The target is Protein DOWNSTREAM OF FLC from Arabidopsis thaliana.

Target sequence: VGTPFHIEGSVYCDTCRFGFETIATQYIRGARVRIVCKDRVTLKSELVGVAVTGPDGKYKVAVRGDRQDQQCLAELVHSPLSRCQEADPGRSTATVILTRSNGAASTRHYANAMGFFRDEPLRGCAALRKRYLADGDNRAI

Starting binder: MKKLLIEILLKLGGAKAIKSILPEEKAKKIVKAFQKIYRTTDFPSRAFSRKINRVAFKVLGGRADVSYYKMKDGSLRVIVEIQ

The two are predicted to dock like this:
Amino acid sequence: VGTPFHIEGSVYCDTCRFGFETIATQYIRGARVRIVCKDRVTLKSELVGVAVTGPDGKYKVAVRGDRQDQQCLAELVHSPLSRCQEADPGRSTATVILTRSNGAASTRHYANAMGFFRDEPLRGCAALRKRYLADGDNRAI
Amino acid sequence: MKKLLIEILLKLGGAKAIKSILPEEKAKKIVKAFQKIYRTTDFPSRAFSRKINRVAFKVLGGRADVSYYKMKDGSLRVIVEIQ
Repeated sequence: VGTPFHIEGSVYCDTCRFGFETIATQYIRGARVRIVCKDRVTLKSELVGVAVTGPDGKYKVAVRGDRQDQQCLAELVHSPLSRCQEADPGRSTATVILTRSNGAASTRHYANAMGFFRDEPLRGCAALRKRYLADGDNRAI
Repeated sequence: MKKLLIEILLKLGGAKAIKSILPEEKAKKIVKAFQKIYRTTDFPSRAFSRKINRVAFKVLGGRADVSYYKMKDGSLRVIVEIQ
């Protein structure tokens, strides 16, 4: 008996190439994501879902089956945004938990946002770098 | 495979680390900061996710993968991993 899990997440364009979301982030409509689960012992991979982000840059996908024996990730597949198609290796996958074992009862799981880098930083990014990196160390990340 | 750094249970009345390989000082700092965000920012929201990821970056000195799910009792479980 399959128990559906509802995964939500966002796909963004990292307009300043900071490696995280900021107020300058542009969310990407039409980005393609897949959900892949890997057996913890055999390491065999299984494609368990695909999704495309909506107008707000969010994707939603339902996955059936408790996957206690698997590690599951959301993964970036494609960005339709021509200037923003380089997957950020630190934000190209996100963990999803697809089991009800050990006390998990919610059917909704919220994956970390995943991002592509913009080819060139936006004009205002230097000022934003100071804002986001001014907490006692001004060096870039 | 991603590596677990800390798993945190957040409630409006308090928070605690369930599992951690972080030094105690860093673990306490991140738990306290995540609790403050949980009390002051709607979940789910992009503001919440951005604040959490920024705090994780500041405390850990690098990027971490953060994911969330709700527990039967309404608390929020937060899982912090690194590649």

All structures and outcomes here are computed predictions, and none has been confirmed by experiment.

## Round 1: F57->Y

The binder mutation F57->Y, in helix 2, leaves predicted affinity about level with the starting design, which remains the reference. Phenylalanine rests against target I141, whereas tyrosine lies against F20 and L133. Either ring finds hydrophobic partners, which may explain the tie.

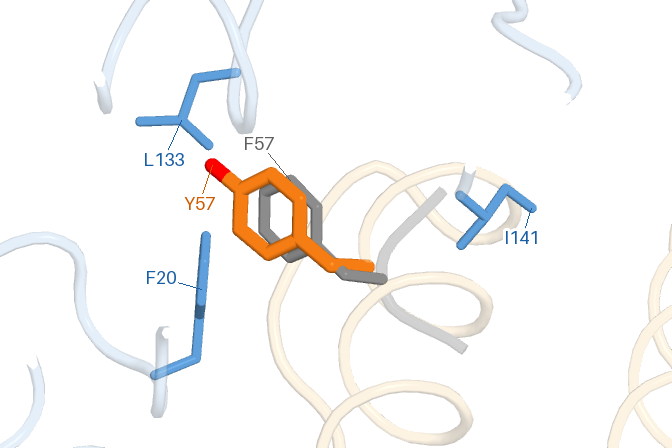
F57->Y near target F20, L133 and I141, with the old side chain gray, the new one orange and target residues blue. Dashes in these pictures mark polar contacts in a single prediction; only those that persist from model to model count as bonds in the text.

## Round 2: R46->L, R50->L, N53->Y

Together, R46->L, R50->L and N53->Y come out far behind in the prediction. In the reference, these helix 2 residues hydrogen-bond to target S10, N112 and the D56 backbone, and touch E21. The variant cannot be placed reliably, so lost polar contacts are only a possible cause.

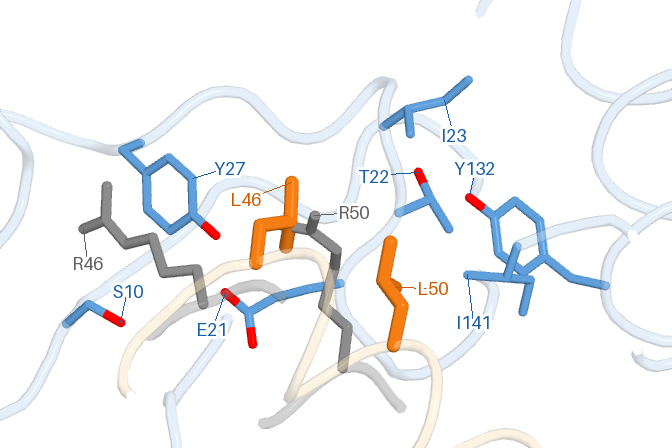
R46->L and R50->L near target S10, E21 and Y27.

## Round 3: R54->E

R54->E is predicted to diminish binding greatly. Both side chains lie against target Y132, but binder R50 loses its contact with E21, and hydrogen bonds to the target backbone at T93 and Y110 disappear. Since local packing survives, a negative charge may be unsuitable at this helix 2 position.

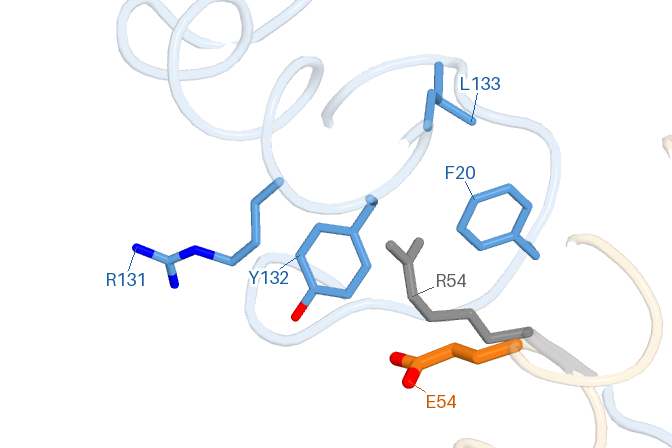
R54->E beside target F20, R131, Y132 and L133.

## Round 4: P44->V, R54->V, R63->D

With P44->V, R54->V and R63->D, predicted affinity is much lower. The original residues touch target Y110, Y132 and D88, respectively. Turning R63 into an acid could replace its salt bridge to D88 with repulsion, but the variant's placement is uncertain and no single mutation can be blamed.

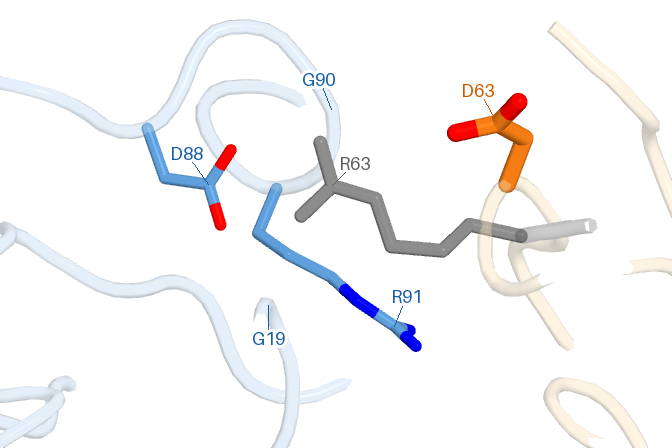
R63->D near target G19, D88, G90 and R91.

## Round 5: R46->P, R54->P, V66->I, K70->E

The combination of R46->P, R54->P, V66->I and K70->E comes out about even in the prediction. The binder shifts, and P46 keeps only target Y27, while P54 touches F20 and Y132. In binder strand 3, I66 pairs its backbone with target N112, and E70 does so with S106 and R108, also forming a salt bridge to R108. These gains may offset the lost arginine hydrogen bonds.

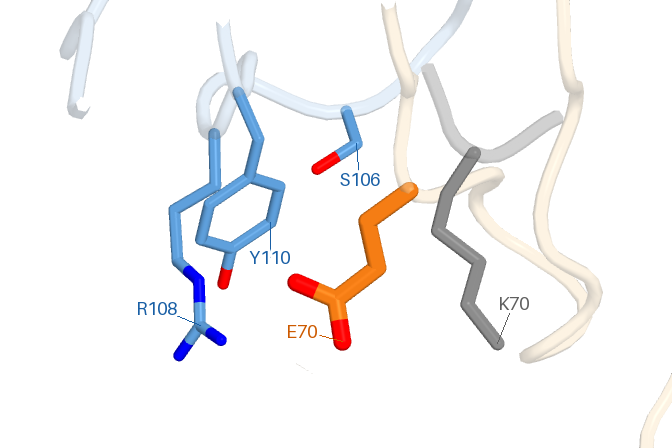
K70->E near target S106, R108 and Y110.

## Round 6: F43->Y

F43->Y is predicted to boost binding greatly and becomes the reference. The local contacts do not explain why: this loop phenylalanine sits against target Y110, which the tyrosine only grazes. Elsewhere, binder R50, F57 and R63 gain packing against target Y27, F20 and D88, respectively, while binder Y68 loses its contacts with Y110. The benefit may therefore be indirect.

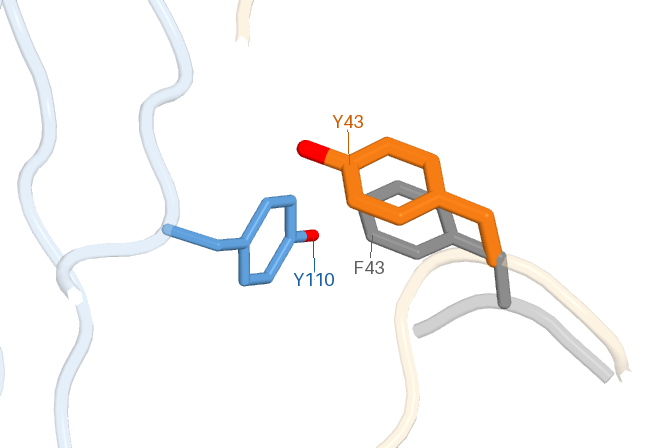
F43->Y beside target Y110.

## Round 7: P44->Y, R50->K, V55->F, Q83->R

Predicted affinity is far lower after P44->Y, R50->K, V55->F and Q83->R. Binder Y44 adds contacts with target E8, R108 and H109, F55 reaches I141, and R83 hydrogen-bonds to T93 instead of the P89 backbone. However, K50 lacks the arginine's salt bridge to target E21 and hydrogen bonds to T22 and Y27, losses that may contribute.

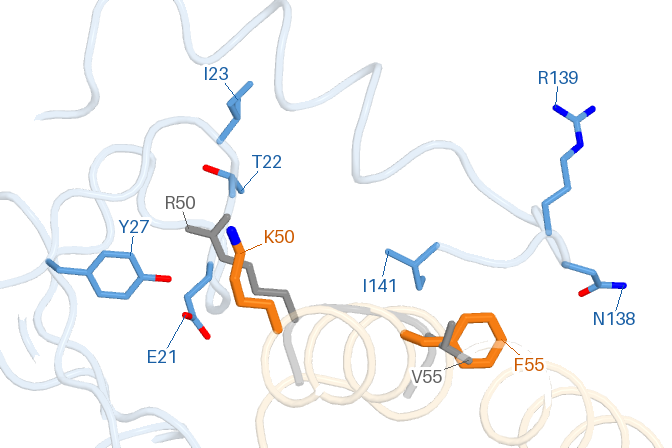
R50->K and V55->F near target E21, T22, Y27 and I141.

## Round 8: Y69->I

Y69->I makes little difference to predicted binding. Isoleucine at this strand 3 position gives up target N102 but still covers I97 and A104, suggesting that this small hydrophobic patch does not require an aromatic ring.

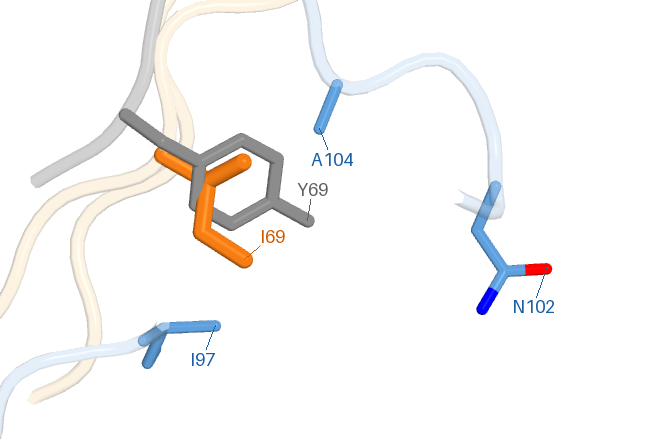
Y69->I beside target I97, N102 and A104.

## Round 9: V55->E, R63->N, S67->Q

The variant carrying V55->E, R63->N and S67->Q comes out behind in the prediction. Binder N63 trades the salt bridge with target D88 for hydrogen bonds to R91 and the G19 backbone. Position 55 still makes no lasting contact, and position 67 still touches target T95. The contacts do not single out a cause.

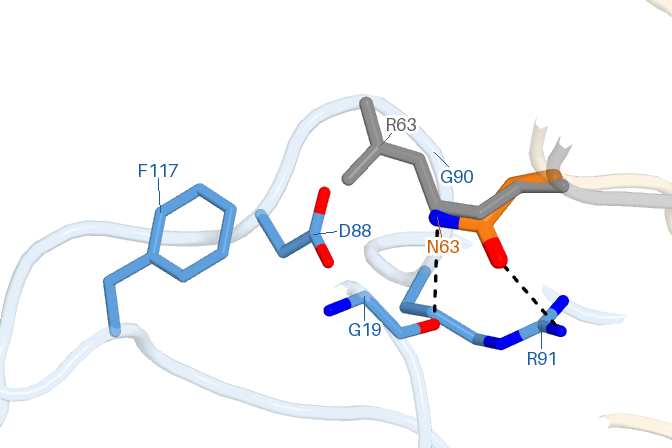
R63->N near target G19, D88, G90 and R91.

## Round 10: S49->N, K70->E, E81->F

S49->N, K70->E and E81->F come out slightly ahead in the prediction, and all are carried forward. Binder N49 gains a hydrogen bond to target N112, and E70 retains backbone pairing with A105. In strand 4, F81 exchanges a hydrogen bond to target T95 for packing against T95 and I97. Binder R50 loses its polar contacts, perhaps limiting the joint gain.

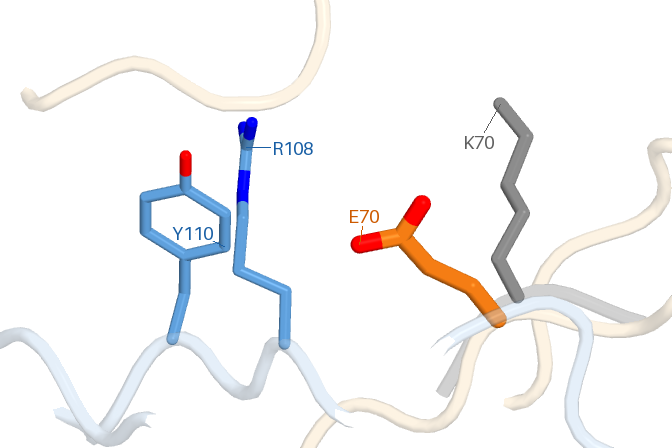
K70->E near target R108 and Y110.

## Round 11: R50->A, R54->Y, F57->Y, Y69->E

Predicted affinity holds steady with R50->A, R54->Y, F57->Y and Y69->E. Binder A50 still touches target E21, Y54 spreads from Y132 onto F20, A140 and I141, and Y57 exchanges G19 for L133. Binder E69 keeps target I97 and hydrogen-bonds to N102 but loses A104. The broader aromatic packing brings no net advantage in this combination.

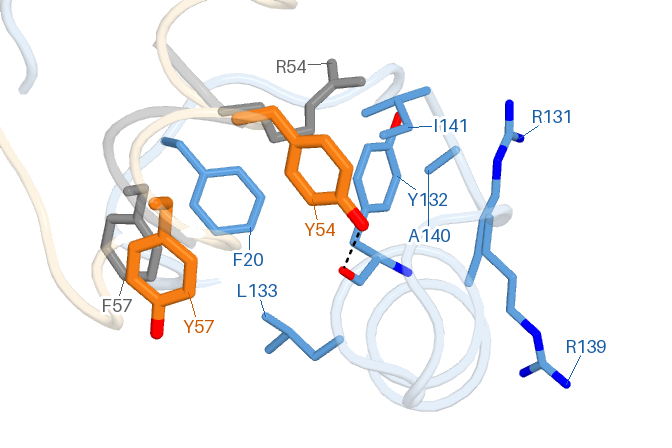
R54->Y and F57->Y near target F20, Y132, L133 and I141.

## Round 12: R54->Y

On its own, R54->Y roughly ties with the reference in the prediction. Tyrosine keeps target Y132, adds F20 and A140, and hydrogen-bonds to the backbone of Y132 instead of E21. A positive charge thus appears unnecessary here, which suggests that the acid itself is the problem in round 3.

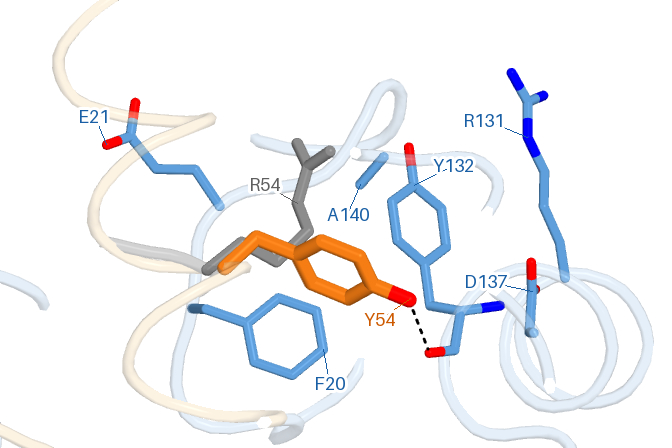
R54->Y among target F20, E21, Y132 and A140.

## Round 13: Y69->I

Tried on the current reference, Y69->I again leaves predicted binding essentially unchanged. As before, target I97 and A104 stay covered and N102 is released, so packing against N102 seems dispensable.

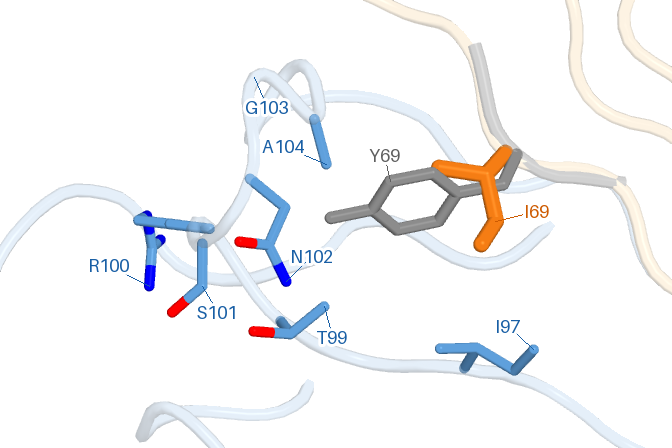
Y69->I along the target loop containing I97, N102 and A104.

## Round 14: R50->A, R54->Y, F57->Y

R50->A, R54->Y and F57->Y together have little effect on predicted affinity. Both tyrosines touch target F20, and Y54 again hydrogen-bonds to the Y132 backbone. Alanine preserves the contact with target E21, which is all that binder R50 provides in this reference and may be why shortening it is tolerated.

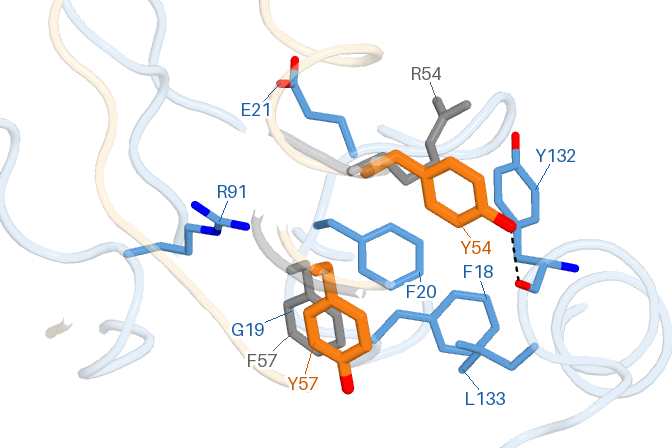
F57->Y and R54->Y near target G19, F20, Y132 and L133.

## Round 15: D65->L, Y69->A, K72->M

Combining D65->L, Y69->A and K72->M is predicted to diminish binding. Leucine cannot reproduce the aspartate's hydrogen bonds to target T95 and N112, and leans on R91 as the binder shifts. Binder A69 scarcely reaches target I97, while M72 preserves backbone pairing with G103. Either loss in strand 3 could account for the decline.

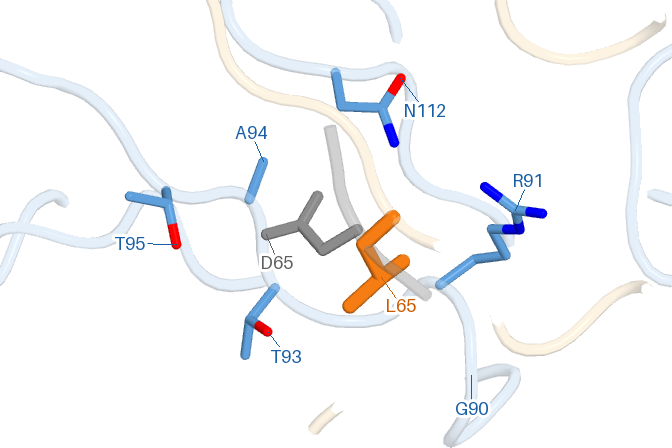
D65->L near target R91, A94, T95 and N112.

## Round 16: V66->Q

Predicted affinity is lower with V66->Q. Both residues only brush target T95 and N112, so direct contacts offer no explanation. Glutamine may support the strand less well than beta-branched valine does. Farther away, binder M1 loses target R40 and Q71, and binder I79 loses I97.

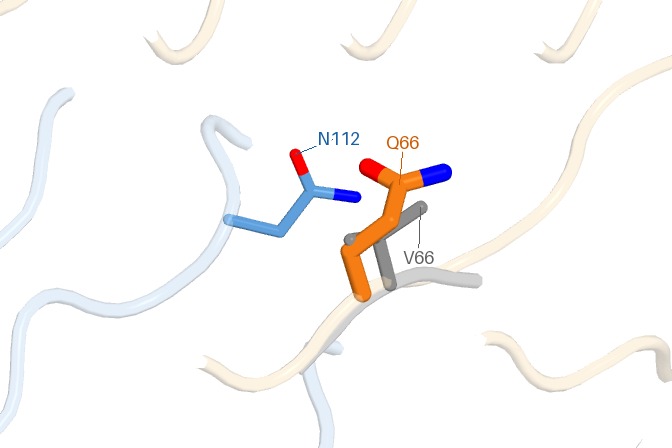
V66->Q beside target N112.

## Round 17: L9->Q, R54->Y, A64->P, Y69->E

L9->Q, R54->Y, A64->P and Y69->E are predicted to boost binding slightly, giving a new reference. Binder Y54 adds target F20 and a hydrogen bond to the Y132 backbone, and E69 hydrogen-bonds to N102. Binder P64 keeps the backbone bond to target R91 and may stiffen its loop, while position 9 remains outside the interface. R54->Y is neutral alone, so the gain probably involves the other mutations.

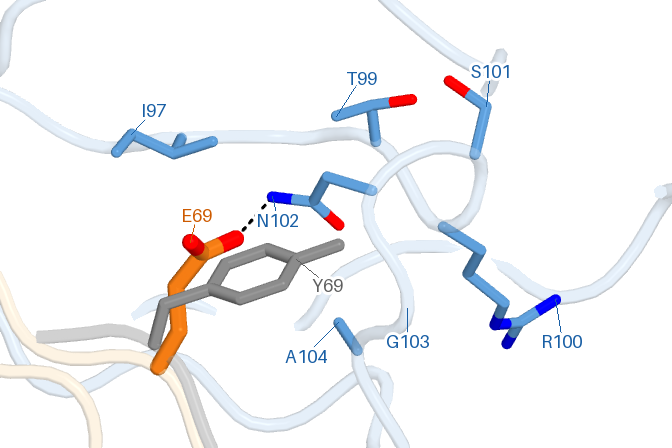
Y69->E near target I97, N102 and A104.

## Round 18: A17->L, R46->H, R63->N, M71->A

The prediction is about level for A17->L, R46->H, R63->N and M71->A. Binder H46 loses the hydrogen bond to target S10 but avoids placing arginine's charge beside K58, a possible compensation. Binder N63 replaces the salt bridge to target D88 with hydrogen bonds to G90 and R91. Binder A71 withdraws from target G103 and A104, and position 17 has no lasting contact either way.

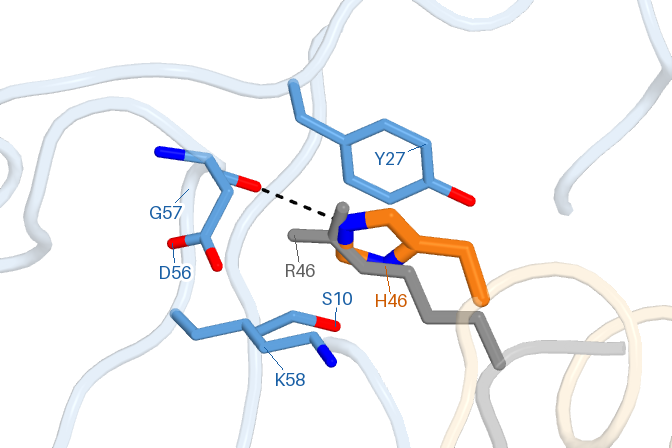
R46->H among target S10, Y27, D56 and K58.

## Round 19: V66->Y

V66->Y leaves predicted affinity much the same, and the reference stands. Tyrosine rests against target N112 as valine does. Both residues favor strands, as does the isoleucine of round 5, consistent with strand preference mattering more here than size.

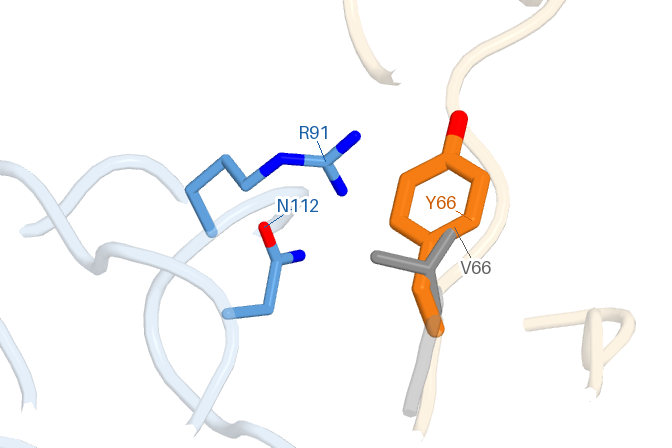
V66->Y near target R91 and N112.

## Best design and what the predictions favor

The round 17 variant is the best overall and comes out far ahead of the start in the prediction, with a confidently modelled interface. It carries L9->Q, F43->Y, S49->N, R54->Y, A64->P, Y69->E, K70->E and E81->F.

Final binder: MKKLLIEIQLKLGGAKAIKSILPEEKAKKIVKAFQKIYRTTDYPSRAFNRKINYVAFKVLGGRPDVSYEEMKDGSLRVIVFIQ

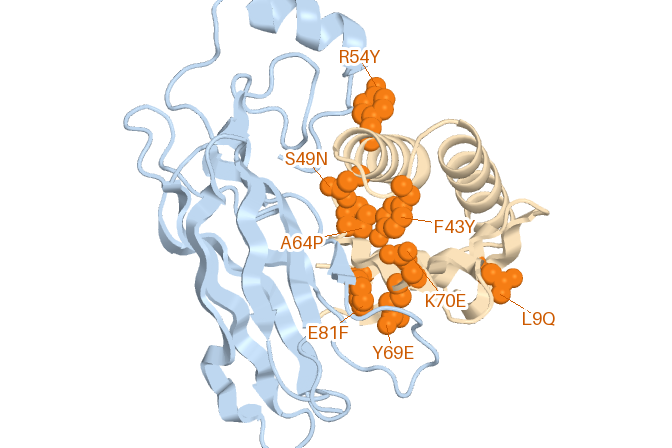
The final complex, with the target pale blue, the binder pale orange and side chains that differ from the start as orange spheres.

The predictions most clearly favor tyrosine over phenylalanine at binder position 43, although it makes little direct contact. Much of the interface rests on helix 2, where R46 meets target S10, Y27 and D56, and the amides of N49 and N53 hydrogen-bond to target N112. Arginine or tyrosine suits position 54 against target Y132, and phenylalanine or tyrosine suits position 57 near F20 and L133.

Beyond the helix, the favored designs keep a hydrogen-bond donor at position 63, with arginine the safer choice, and aspartate at 65 facing target T95 and N112. They have a strand-forming residue at 66 and a side chain at 69 long enough to reach target I97. The binder backbone at 70 and 72 pairs with target A105 and G103, and F81 covers T95.

The clearest substitutions to avoid are glutamate at 54 and glutamine at 66. Replacing the polar residues at 46, 50 and 53 together with hydrophobic or aromatic ones is also disfavored. Aspartate at 63, leucine at 65, alanine at 69 and mutations at 44 or 55 warrant caution, though each is tested only in combination.